Variants of an antibody Fv directed at a CoA-binding domain protein

The starting design is an antibody Fv modelled against a CoA-binding domain-containing protein from Bacillota, which it meets with loops from both VH and VL. Every structure and every effect on binding described here is predicted by computation, not measured.

Target sequence: MDYVEEALKRKVWAVVGATDTKEKFGYKIYKNLKLSGYTVYPVNPHYQSVDGDICYESLLKLPVLPEVVDMVVSPKIGDKFVEEAAKLGVDIIWFQPGAESEELVNKAKNLGLNVVYNTCVMIESDKRK

Starting design: VH: QVQLVQSGAEVKKPGSSVKVSCKASGGNFRISGIHWVRQAPGQGLEWMGGIIPVFDATDYNQRFKGRVTITADESTSTAYMELSSLRSEDTAVYYCARAERYFGDGLGLQYWGQGTLVTVSS VL: DIVMTQTPLSLSVTPGQPASISCRSSQSNPNGNEPIIPHWYLQKPGQSPQLLIYFVSDRASGVPDRFSGSGSGTDFTLKISRVEAEDVGVYYCMQSLLLPLTFGQGTKLEIK

Predicted complex (target, then binder):
């Protein structure tokens, strides 16, 4: 099942791995989603703020339930965030290129998450503009 | 399995150019980071630049600015590095390497080509 | 540019003995928040470099558990608990937080 269309229709997103480092895709994706009109929360334990917005150390600390969690961290780091997303009952988890592994994708599916991987949110969003 | 196969060794004169190819198999070339690293004889590793094919997004080490052009052809899954205005100190083995395409945590160069010796002799 | 400084530049080790290689970055948090996260490579004689350790301490596929990485801030260490003949080569650390990607100078490991 392809959840790309379903994810892009949601309004509330969290970006795990959002950053102020302009060279990284966590920066680019976070900015792109905000400029596209989504309500986006940055999640990164190394930051108190990202792009002037309050940054949260975990999904569990967010003020609202995100409908989509966008993963922009390595599979090893992402493992705990998959568990957090499942605990919260997040609808869709989207692994950006390099954020997935076979094991982590299977874990997410087994925990009941709807999974997107092997494509970039910026590419898929641009196709539909 | 990801494999990177590079073009063969070349002998060049100063002032000329060289274009080294790197054909990838396995993985998803379109969204992979393909990087170029060189090693002069008896020396360490030096990053030259890289490309992410789907974005046509290139980054260059400023040391090589103006002399290096990195391109990719998605239809053949092949990346290219062209070095112009060759000098004798450009004699080196040139490697392509595939980074895990990683957003947020940095780049491990997981897969390496076999290397291409470029000899620049006057 | 972030400079990665390795010490020592050369090691001669008796088989079965431990070895330790240090890598120090010129900056700890160059963008103010994110730490340096080095990777380690081994280049065996006549071969291409191969990824050994990524993200400070994670072993690449097929790397024996006698290799370990550690560190934080500016100071990082690769350890080999028991050096074997197949460990001969040049070890490089590399940072990938900021461009240009930068390698340490290399540490040549030889067997006594």
């Amino acid at each position: 099942m392809d959840y790309v269309e379903e994810a892009l229709k949601r309004k509330v997103w969290a970006v795990v791995g959002a950053t102020d480092t302009k060279e990284k895709f966590g920066y680019k994706i976070y900015k792109n989603l905000k400029l596209s009109g989504y309500t986006v929360y940055p999640v990164n334990p190394h930051y108190q703020s990202v792009d002037g917005d309050i940054c949260y150390e975990s999904l569990l600390k967010l003020p609202v339930l995100p409908e989509v969690v966008d993963m922009v961290v390595s599979p090893k780091i992402g493992d705990k965030f998959v568990e957090e997303a499942a605990k919260l009952g997040v609808d869709i988890i989207w692994f950006q290129p390099g954020a997935e592994s076979e094991e982590l994708v299977n874990k997410a599916k087994n925990l009941g998450l709807n999974v997107v991987y092997n494509t970039c949110v910026m590419i898929e969003s641009d196709k539909r503009k | 399995q990801v494999q990177l196969v590079q073009s063969g060794a070349e002998v060049k004169k100063p002032g000329s150019s060289v274009k080294v190819s790197c054909k990838a198999s396995g993985g998803n070339f379109r969204i992979s980071g393909i990087h170029w690293v060189r090693q002069a004889p008896g020396q360490g590793l030096e990053w030259m630049g890289g490309i992410i094919p789907v974005f046509d997004a290139t980054d260059y080490n400023q040391r090589f600015k103006g002399r290096v052009t990195i391109t990719a052809d998605e239809s053949t899954s092949t990346a290219y590095m062209e070095l112009s205005s060759l000098r004798s100190e450009d004699t080196a083995v040139y490697y392509c390497a595939r980074a895990e395409r990683y957003f947020g945590d940095g780049l491990g160069l997981q897969y390496w080509g076999q290397g291409t010796l470029v000899t620049v002799s006057s | 540019d972030i400079v990665m400084t390795q010490t020592p530049l050369s090691l001669s080790v008796t088989p079965g003995q431990p070895a330790s290689i240090s890598c120090r970055s010129s900056q700890s948090n160059p963008n103010g928040n994110e730490p340096i996260i080095p990777h380690w490579y081994l280049q065996k004689p006549g071969q291409s470099p191969q990824l050994l350790i990524y993200f400070v301490s994670d072993r690449a596929s097929g790397v024996p558990d006698r290799f370990s990485g550690s560190g934080s801030g500016t100071d990082f260490t690769l350890k080999i608990s028991r050096v074997e003949a197949e460990d001969v080569g040049v070890y490089y650390c590399m940072q990938s937080l900021l461009l240009p990607l930068t390698f340490g100078q290399g540490t040549k490991l030889e067997i006594k």

Numbering runs sequentially along each chain. Binder residues are marked VH or VL, and unmarked residues belong to the target.

VH covers a largely hydrophobic surface. VH Ile31 of CDR-H1 rests on Pro97, while VH Ile52, VH Val54 and VH Phe55 of CDR-H2 share a patch formed by Phe25, Cys120 and Ile123. CDR-H3 reaches Lys24, Phe25, Val73, Ser74, Pro97 and Gly98. The VL contacts are more polar: CDR-L1 meets Thr19, Thr21, Lys24, His46 and Tyr47, and VL Asp58 of CDR-L2 pairs with Lys76. Each candidate is made from, and compared with, the best design so far, called the parent.

1. The first candidate carries VH I52F+R101K+G104R. In the parent, VH Ile52 lies against Phe25, and the backbones of VH Arg101 and VH Gly104 hydrogen-bond to the Gly98 backbone and to Lys24, respectively. The combination is predicted to be deleterious and is dropped. No reliable binding mode emerges, so the new contacts are unknown. An arginine in place of glycine could crowd the loop and repel Lys24, but its effect cannot be separated from the others.

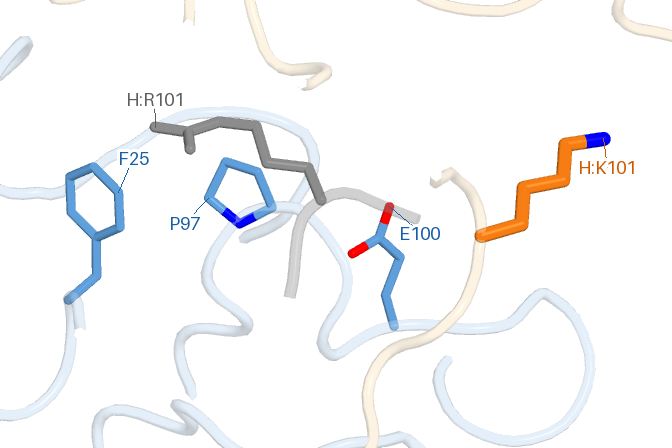
VH R101K, overlaid on the parent's pose near Phe25, Pro97 and Glu100, with the old side chain in gray, the new one in orange and target residues in blue. Each close-up shows one of several predicted models, with close polar atoms joined by dashes; a bond that most other predictions lack is treated as absent in the text.

2. VH Y102E replaces a CDR-H3 tyrosine that leans on Val73 and Ser74. The candidate underperforms in silico, and the parent stands. It cannot be placed on the target with confidence. Glutamate probably fails to reproduce the broad packing surface of the ring, and its charge would be costly to bury beside a valine.

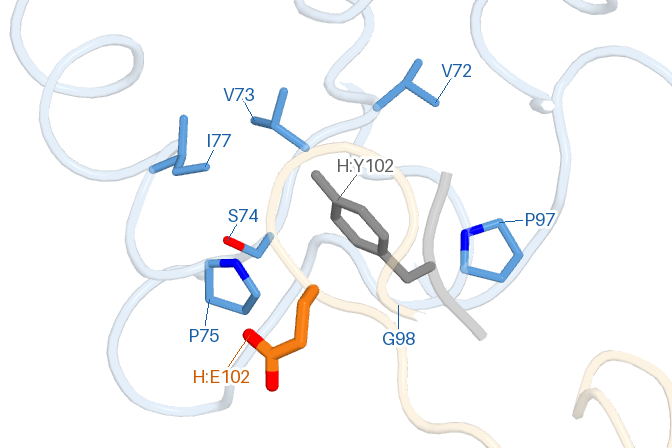
VH Y102E on the parent's pose, with Val72 through Pro75, Ile77, Pro97 and Gly98.

3. VH R30M+I31L is combined with VL E34R. VH Arg30 only grazes Ile123, and VH Ile31 contacts Pro97, whereas VL Glu34 hydrogen-bonds to Thr19 and Thr21, forms a salt bridge with Lys24 and lies against Tyr47. This candidate is expected to be a weaker binder and is not retained. Its pose is uncertain. The charge reversal is the likeliest cause, since it would turn an attraction to Lys24 into a repulsion, although it is not tested alone.

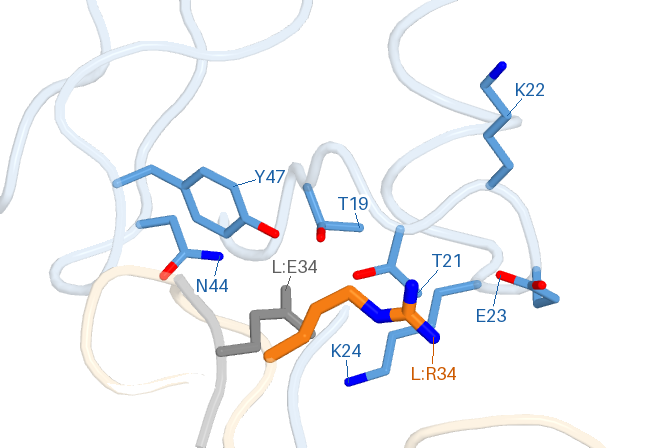
VL E34R on the parent's pose, with surrounding target residues including Thr19, Thr21, Lys24 and Tyr47.

4. VH D105Y alters a CDR-H3 aspartate that hydrogen-bonds to the backbone of Ser74. The mutation is predicted to be deleterious, so the aspartate stays. Modelling yields no dependable complex, but a long aromatic side chain is unlikely to fit the geometry of a bond made by a short carboxylate.

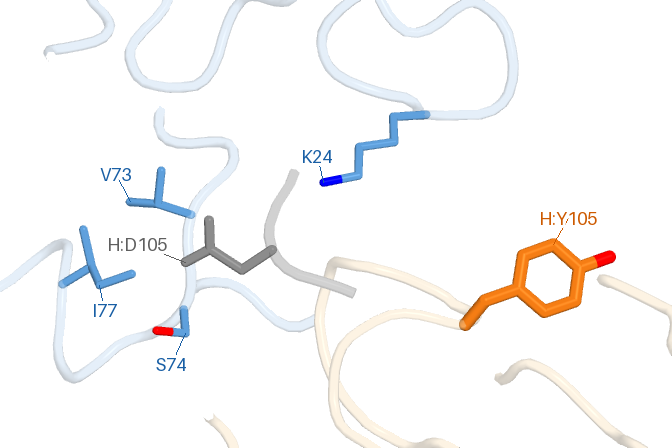
VH D105Y on the parent's pose, beside Lys24, Val73, Ser74 and Ile77.

5. VL N33G removes a CDR-L1 side chain that rests against Tyr47. The candidate outperforms the parent in silico and takes its place. The glycine makes only glancing contact with His46 and Tyr47, so added contacts do not explain the gain. Glycine may let the loop adopt a less strained backbone conformation.

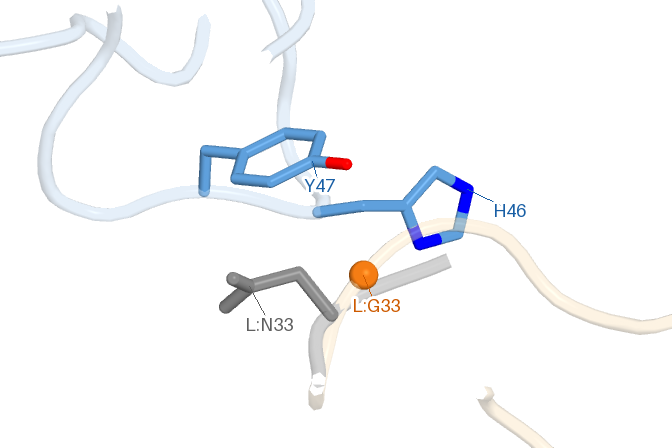
VL N33G next to His46 and Tyr47.

6. The next candidate carries VH A57S+R101S+G104V. In the current parent, VH Ala57 has no persistent contact, VH Arg101 lies on Gly98 and forms a salt bridge with the target's Glu100, and the backbone of VH Gly104 bonds to Lys24. The set is predicted to be strongly beneficial, and the candidate becomes the parent. VH Ser57 brushes Lys28, VH Ser101 hydrogen-bonds to the Pro97 backbone, and VH Val104 nestles among Val72, Val73, Gly98 and Ala99. Elsewhere, VH Leu107 reaches Gly98 and the VL Leu97 backbone bonds to Lys24, while VL Glu34 loses its bond to Thr21. Filling a nonpolar hollow with valine plausibly contributes, though the gain can be assigned only to the mutations together.

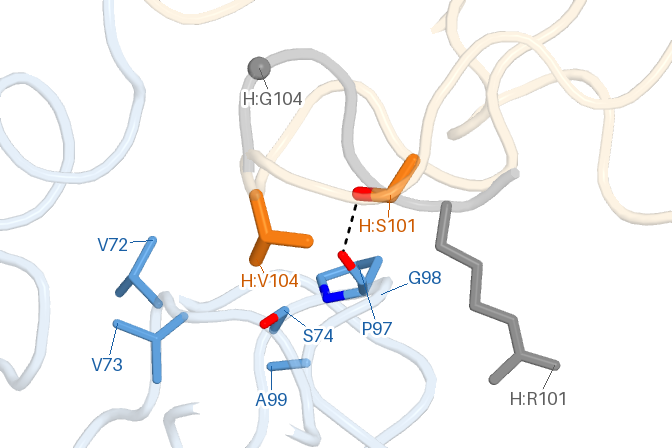
VH G104V+R101S near Val72, Val73, Ser74, Pro97, Gly98 and Ala99, with the earlier binder overlaid on the candidate's pose.

7. VH I31L+Y102R is paired with VL L99H. VH Ile31 sits on Pro97, VH Tyr102 now only skims Phe25, and VL Leu99 of CDR-L3 contacts Glu23. The predicted effect is neutral, and the parent is kept. VH Leu31 preserves the Pro97 contact, VH Arg102 skims Phe25 as the tyrosine does, and VL His99 makes no lasting contact. These positions appear fairly tolerant in this pose, although opposing effects could be cancelling.

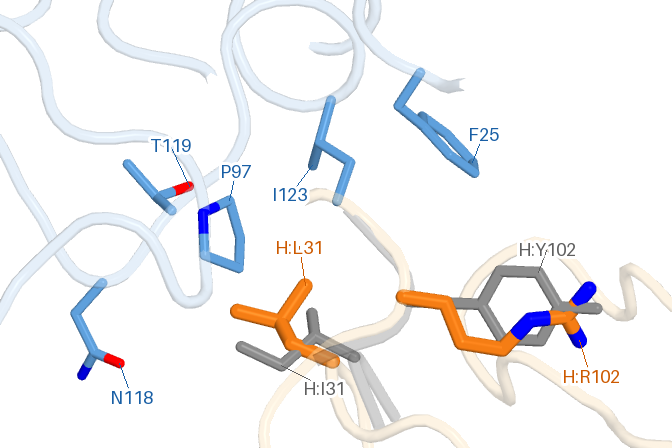
VH I31L+Y102R with Phe25, Pro97, Asn118, Thr119 and Ile123.

8. VH I52L+F103I and VL L99F each exchange one hydrophobic residue for another. VH Ile52 touches Phe25, VH Phe103 touches Phe25, Pro97 and Cys120, and VL Leu99 touches Glu23. The candidate is expected to be a stronger binder and is carried forward as the parent. Both new VH residues keep the same partners, and VL Phe99 adds a backbone hydrogen bond to Glu23 while still lying against it. VH Phe55 also gains contact with Cys120, and VH Val104 with Ser74. The reshaped side chains may let the loops settle closer, but no single mutation can be credited.

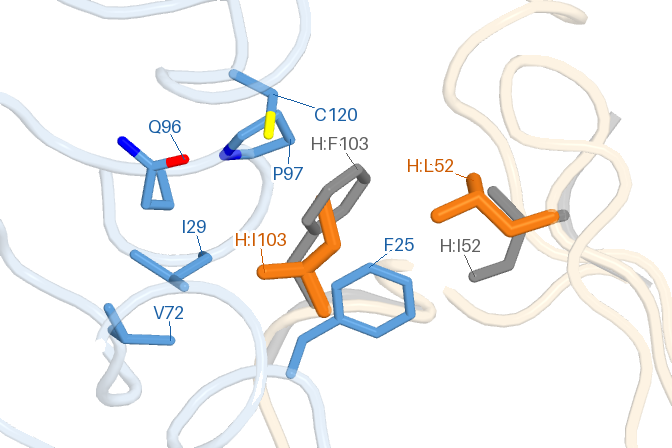
VH F103I+I52L among Phe25, Ile29, Val72, Gln96, Pro97 and Cys120.

9. VH D105Q puts a neutral amide in place of the aspartate, which in this parent lies against Lys24 and forms a salt bridge with it. In silico, the candidate underperforms and is set aside. Glutamine still touches Lys24 but cannot pair with its charge. Also lost are the contacts of VH Leu107 with Gly98 and of VL Phe55 with Ile77, and the backbone bond from VL Ser96 to Lys24. The salt bridge thus seems to help seat both chains.

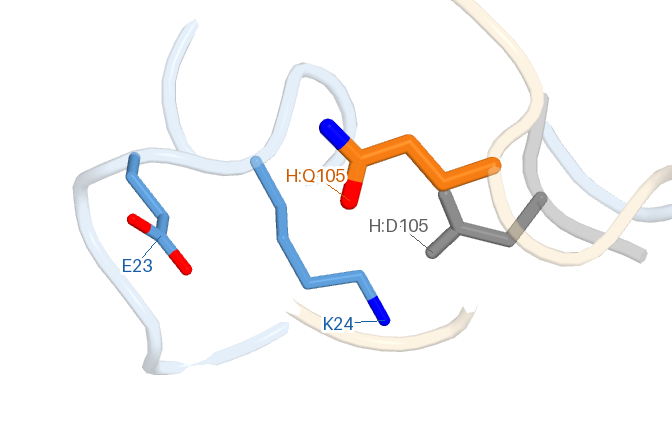
VH D105Q beside Glu23 and Lys24.

10. VH I31T+L52F is joined by VL L98Q. VH Ile31 rests on Pro97 and VH Leu52 on Phe25, while VL Leu98 lightly touches Thr21, Glu23 and Lys24. The combination is predicted to be strongly deleterious, leaving the parent unchanged. The new VH residues retain their partners, and VL Gln98 grazes only Glu23. Although VL Asn31 gains a hydrogen bond to Thr21, CDR-H3 loosens: VH Ile103 leaves Cys120, VH Val104 leaves Val72, and VH Leu107 leaves Gly98. A ring at VH 52 may prop the interface open, which would also fit candidate 1, but neither candidate isolates it.

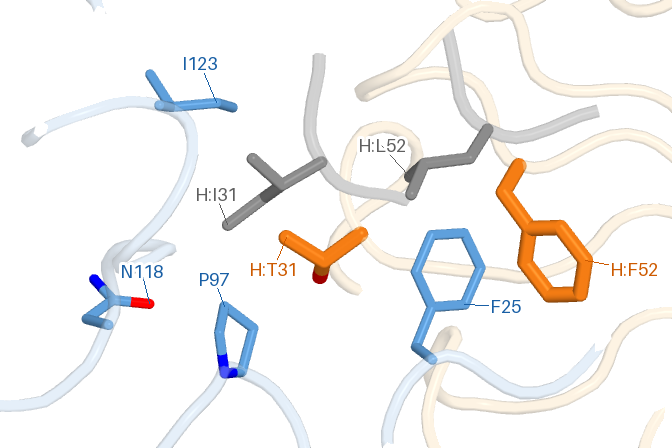
VH I31T+L52F with Phe25, Pro97, Asn118 and Ile123.

11. This candidate combines VH V54S+D105Y with VL F55E. VH Val54 contacts Ile123, VH Asp105 pairs with Lys24, and VL Phe55 of CDR-L2 covers Ser74, Lys76 and Ile77. A much weaker binder is expected, and the mutations are discarded. VH Ser54 still meets Ile123, but VH Tyr105 merely brushes Ser74, and VL Glu55 offers a hydrogen bond to Ser74 in place of the ring's packing. Losing the salt bridge together with hydrophobic coverage probably accounts for the size of the decline.

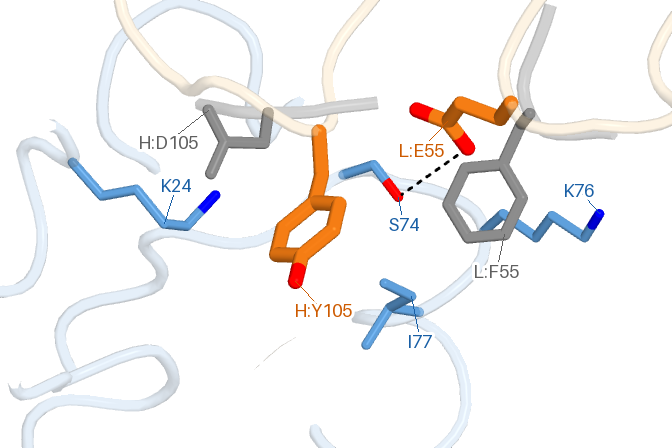
VL F55E and VH D105Y near Lys24, Ser74, Lys76 and Ile77.

12. VH F55I+V104L is tested with VL L98Q. VH Phe55 spans Phe25, Cys120, Met122 and Ile123, and VH Val104 sits among Val72, Val73, Ser74, Gly98 and Ala99. VL Leu98 makes only marginal contact with Thr21, Glu23 and Lys24. The candidate underperforms by a wide margin in silico and is not kept. Without a trustworthy pose the cause remains open, though both VH mutations change the size of a closely surrounded side chain.

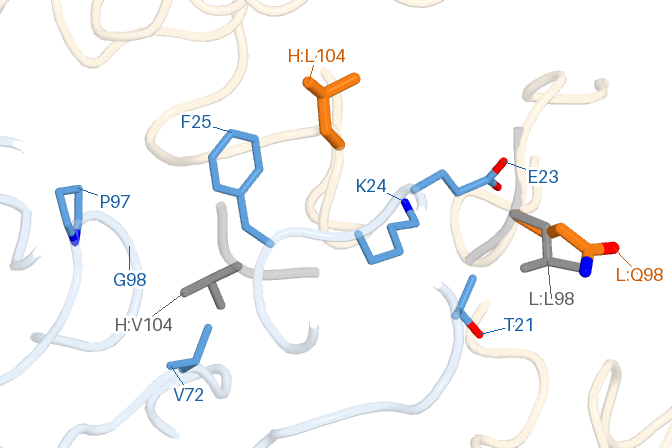
VH V104L and VL L98Q on the parent's pose, with Thr21, Glu23, Lys24, Phe25, Val72, Pro97 and Gly98.

13. VH V104L is now made alone, lengthening the residue held between the Val72 to Ser74 stretch and Gly98 and Ala99. The mutation is predicted to be strongly deleterious, and valine is retained. The leucine has no stable contact with the target. VH Asp105 loses its salt bridge to Lys24, VH Leu107 leaves Gly98, and VL Glu34 trades a hydrogen bond to Asn44 for one to Thr21. The hollow apparently accepts a compact, β-branched valine but not a longer side chain, which could also explain much of the result for candidate 12.

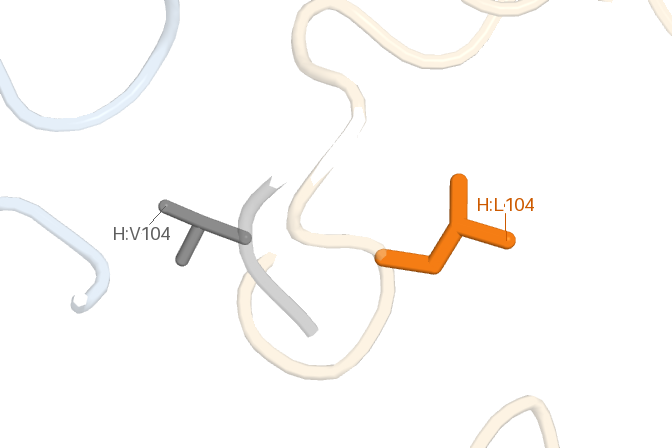
VH V104L, with the earlier binder overlaid on the candidate's pose and no target residue near enough to be drawn.

14. VH F55V shortens the CDR-H2 residue lying across Phe25, Cys120, Met122 and Ile123. The candidate is expected to be a weaker binder, so the parent stands. Valine keeps Phe25 and Ile123 but no longer reaches Cys120 or Met122. Aromatic rings interact well with sulfur-containing side chains, and this broad patch seems to need the area a ring provides.

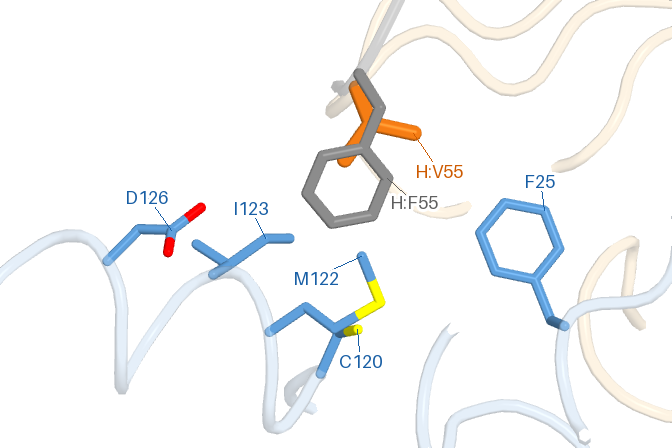
VH F55V with Phe25, Cys120, Met122, Ile123 and Asp126.

15. VH D105S accompanies VL P35Y+D58E. VH Asp105 and VL Asp58 form salt bridges with Lys24 and Lys76, respectively, and VL Pro35 rests on His46. The candidate underperforms severely in silico and is dropped. Its placement is too uncertain to assign contacts. Serine removes the charge facing Lys24, as glutamine does in candidate 9. Replacing the proline may also reshape CDR-L1, and the longer acid may fit Lys76 less well, but the contributions are unresolved.

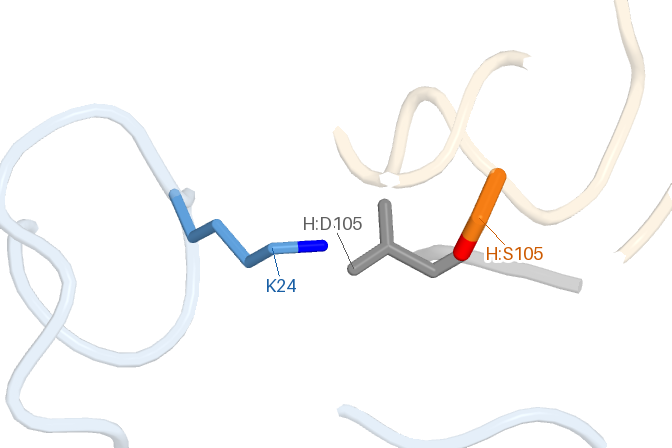
VH D105S beside Lys24.

16. VH I103F and VL L98Q+F99L restore the starting residues at VH 103 and VL 99 and add a glutamine. In the parent, VH Ile103 contacts Phe25, Pro97 and Cys120, VL Leu98 skims Thr21, Glu23 and Lys24, and VL Phe99 both touches and hydrogen-bonds to Glu23. The set is predicted to be deleterious and is not adopted. VH Phe103 keeps the same partners, but VL Gln98 has no steady partner and VL Leu99 only grazes Glu23. VH Val104 also leaves Ser74, and VL Glu34 loses its bond to Thr19. This is consistent with undoing part of candidate 8, although VL L98Q may share responsibility.

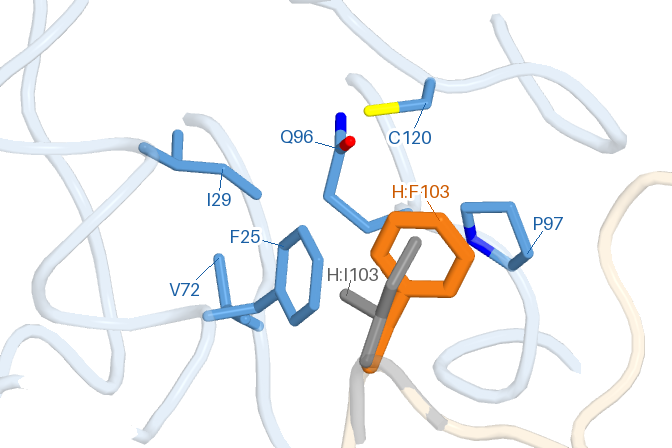
VH I103F among Phe25, Ile29, Val72, Gln96, Pro97 and Cys120.

The best design overall is candidate 8, which carries VH I52L+A57S+R101S+F103I+G104V and VL N33G+L99F. It is expected to be a much stronger binder than the starting design, and its interface is modelled with confidence.

Final design: VH: QVQLVQSGAEVKKPGSSVKVSCKASGGNFRISGIHWVRQAPGQGLEWMGGILPVFDSTDYNQRFKGRVTITADESTSTAYMELSSLRSEDTAVYYCARAESYIVDGLGLQYWGQGTLVTVSS VL: DIVMTQTPLSLSVTPGQPASISCRSSQSNPNGGEPIIPHWYLQKPGQSPQLLIYFVSDRASGVPDRFSGSGSGTDFTLKISRVEAEDVGVYYCMQSLLFPLTFGQGTKLEIK

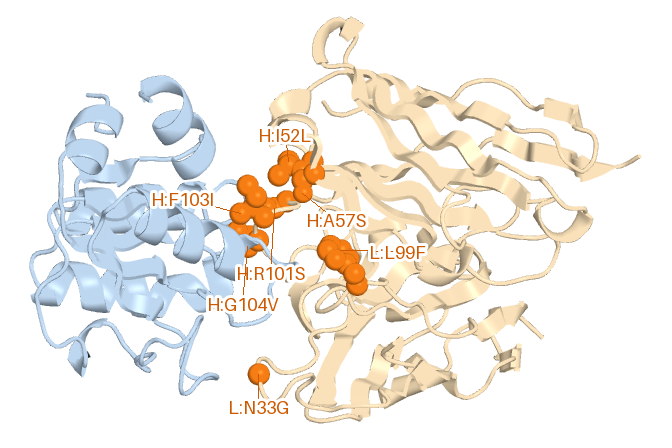
The whole final complex, with the target in pale blue, the binder in pale orange and the side chains that differ from the start as orange spheres.

The predictions favor a hydrophobic centre whose side chains are closely matched in size to the target. The clearest preferences are for valine at VH 104, in the hollow bounded by Val72 to Ser74, Gly98 and Ala99, and for phenylalanine at VH 55, across Phe25, Cys120, Met122 and Ile123. Aliphatic residues at VH 31, 52 and 103 complete the cover over Pro97 and Phe25, and serine at VH 101 bonds to the Pro97 backbone, though these choices are supported only in combination.

Around that centre, the predictions favor acids facing the target's lysines, most clearly VH Asp105 at Lys24 and, less directly, VL Asp58 at Lys76. Glycine is preferred to asparagine at VL 33. The best model also has VL Glu34 hydrogen-bonded to Thr19, Asn44 and Tyr47, VL Phe55 over Ser74, Lys76 and Ile77, and VL Phe99 against Glu23. The changes most clearly predicted to weaken binding are lengthening VH 104 beyond valine, shrinking VH 55 and removing the charge at VH 105. On the weaker evidence of combined mutations, a ring at VH 52, a positive charge at VL 34, an acid at VL 55 and glutamine at VL 98 are also best avoided.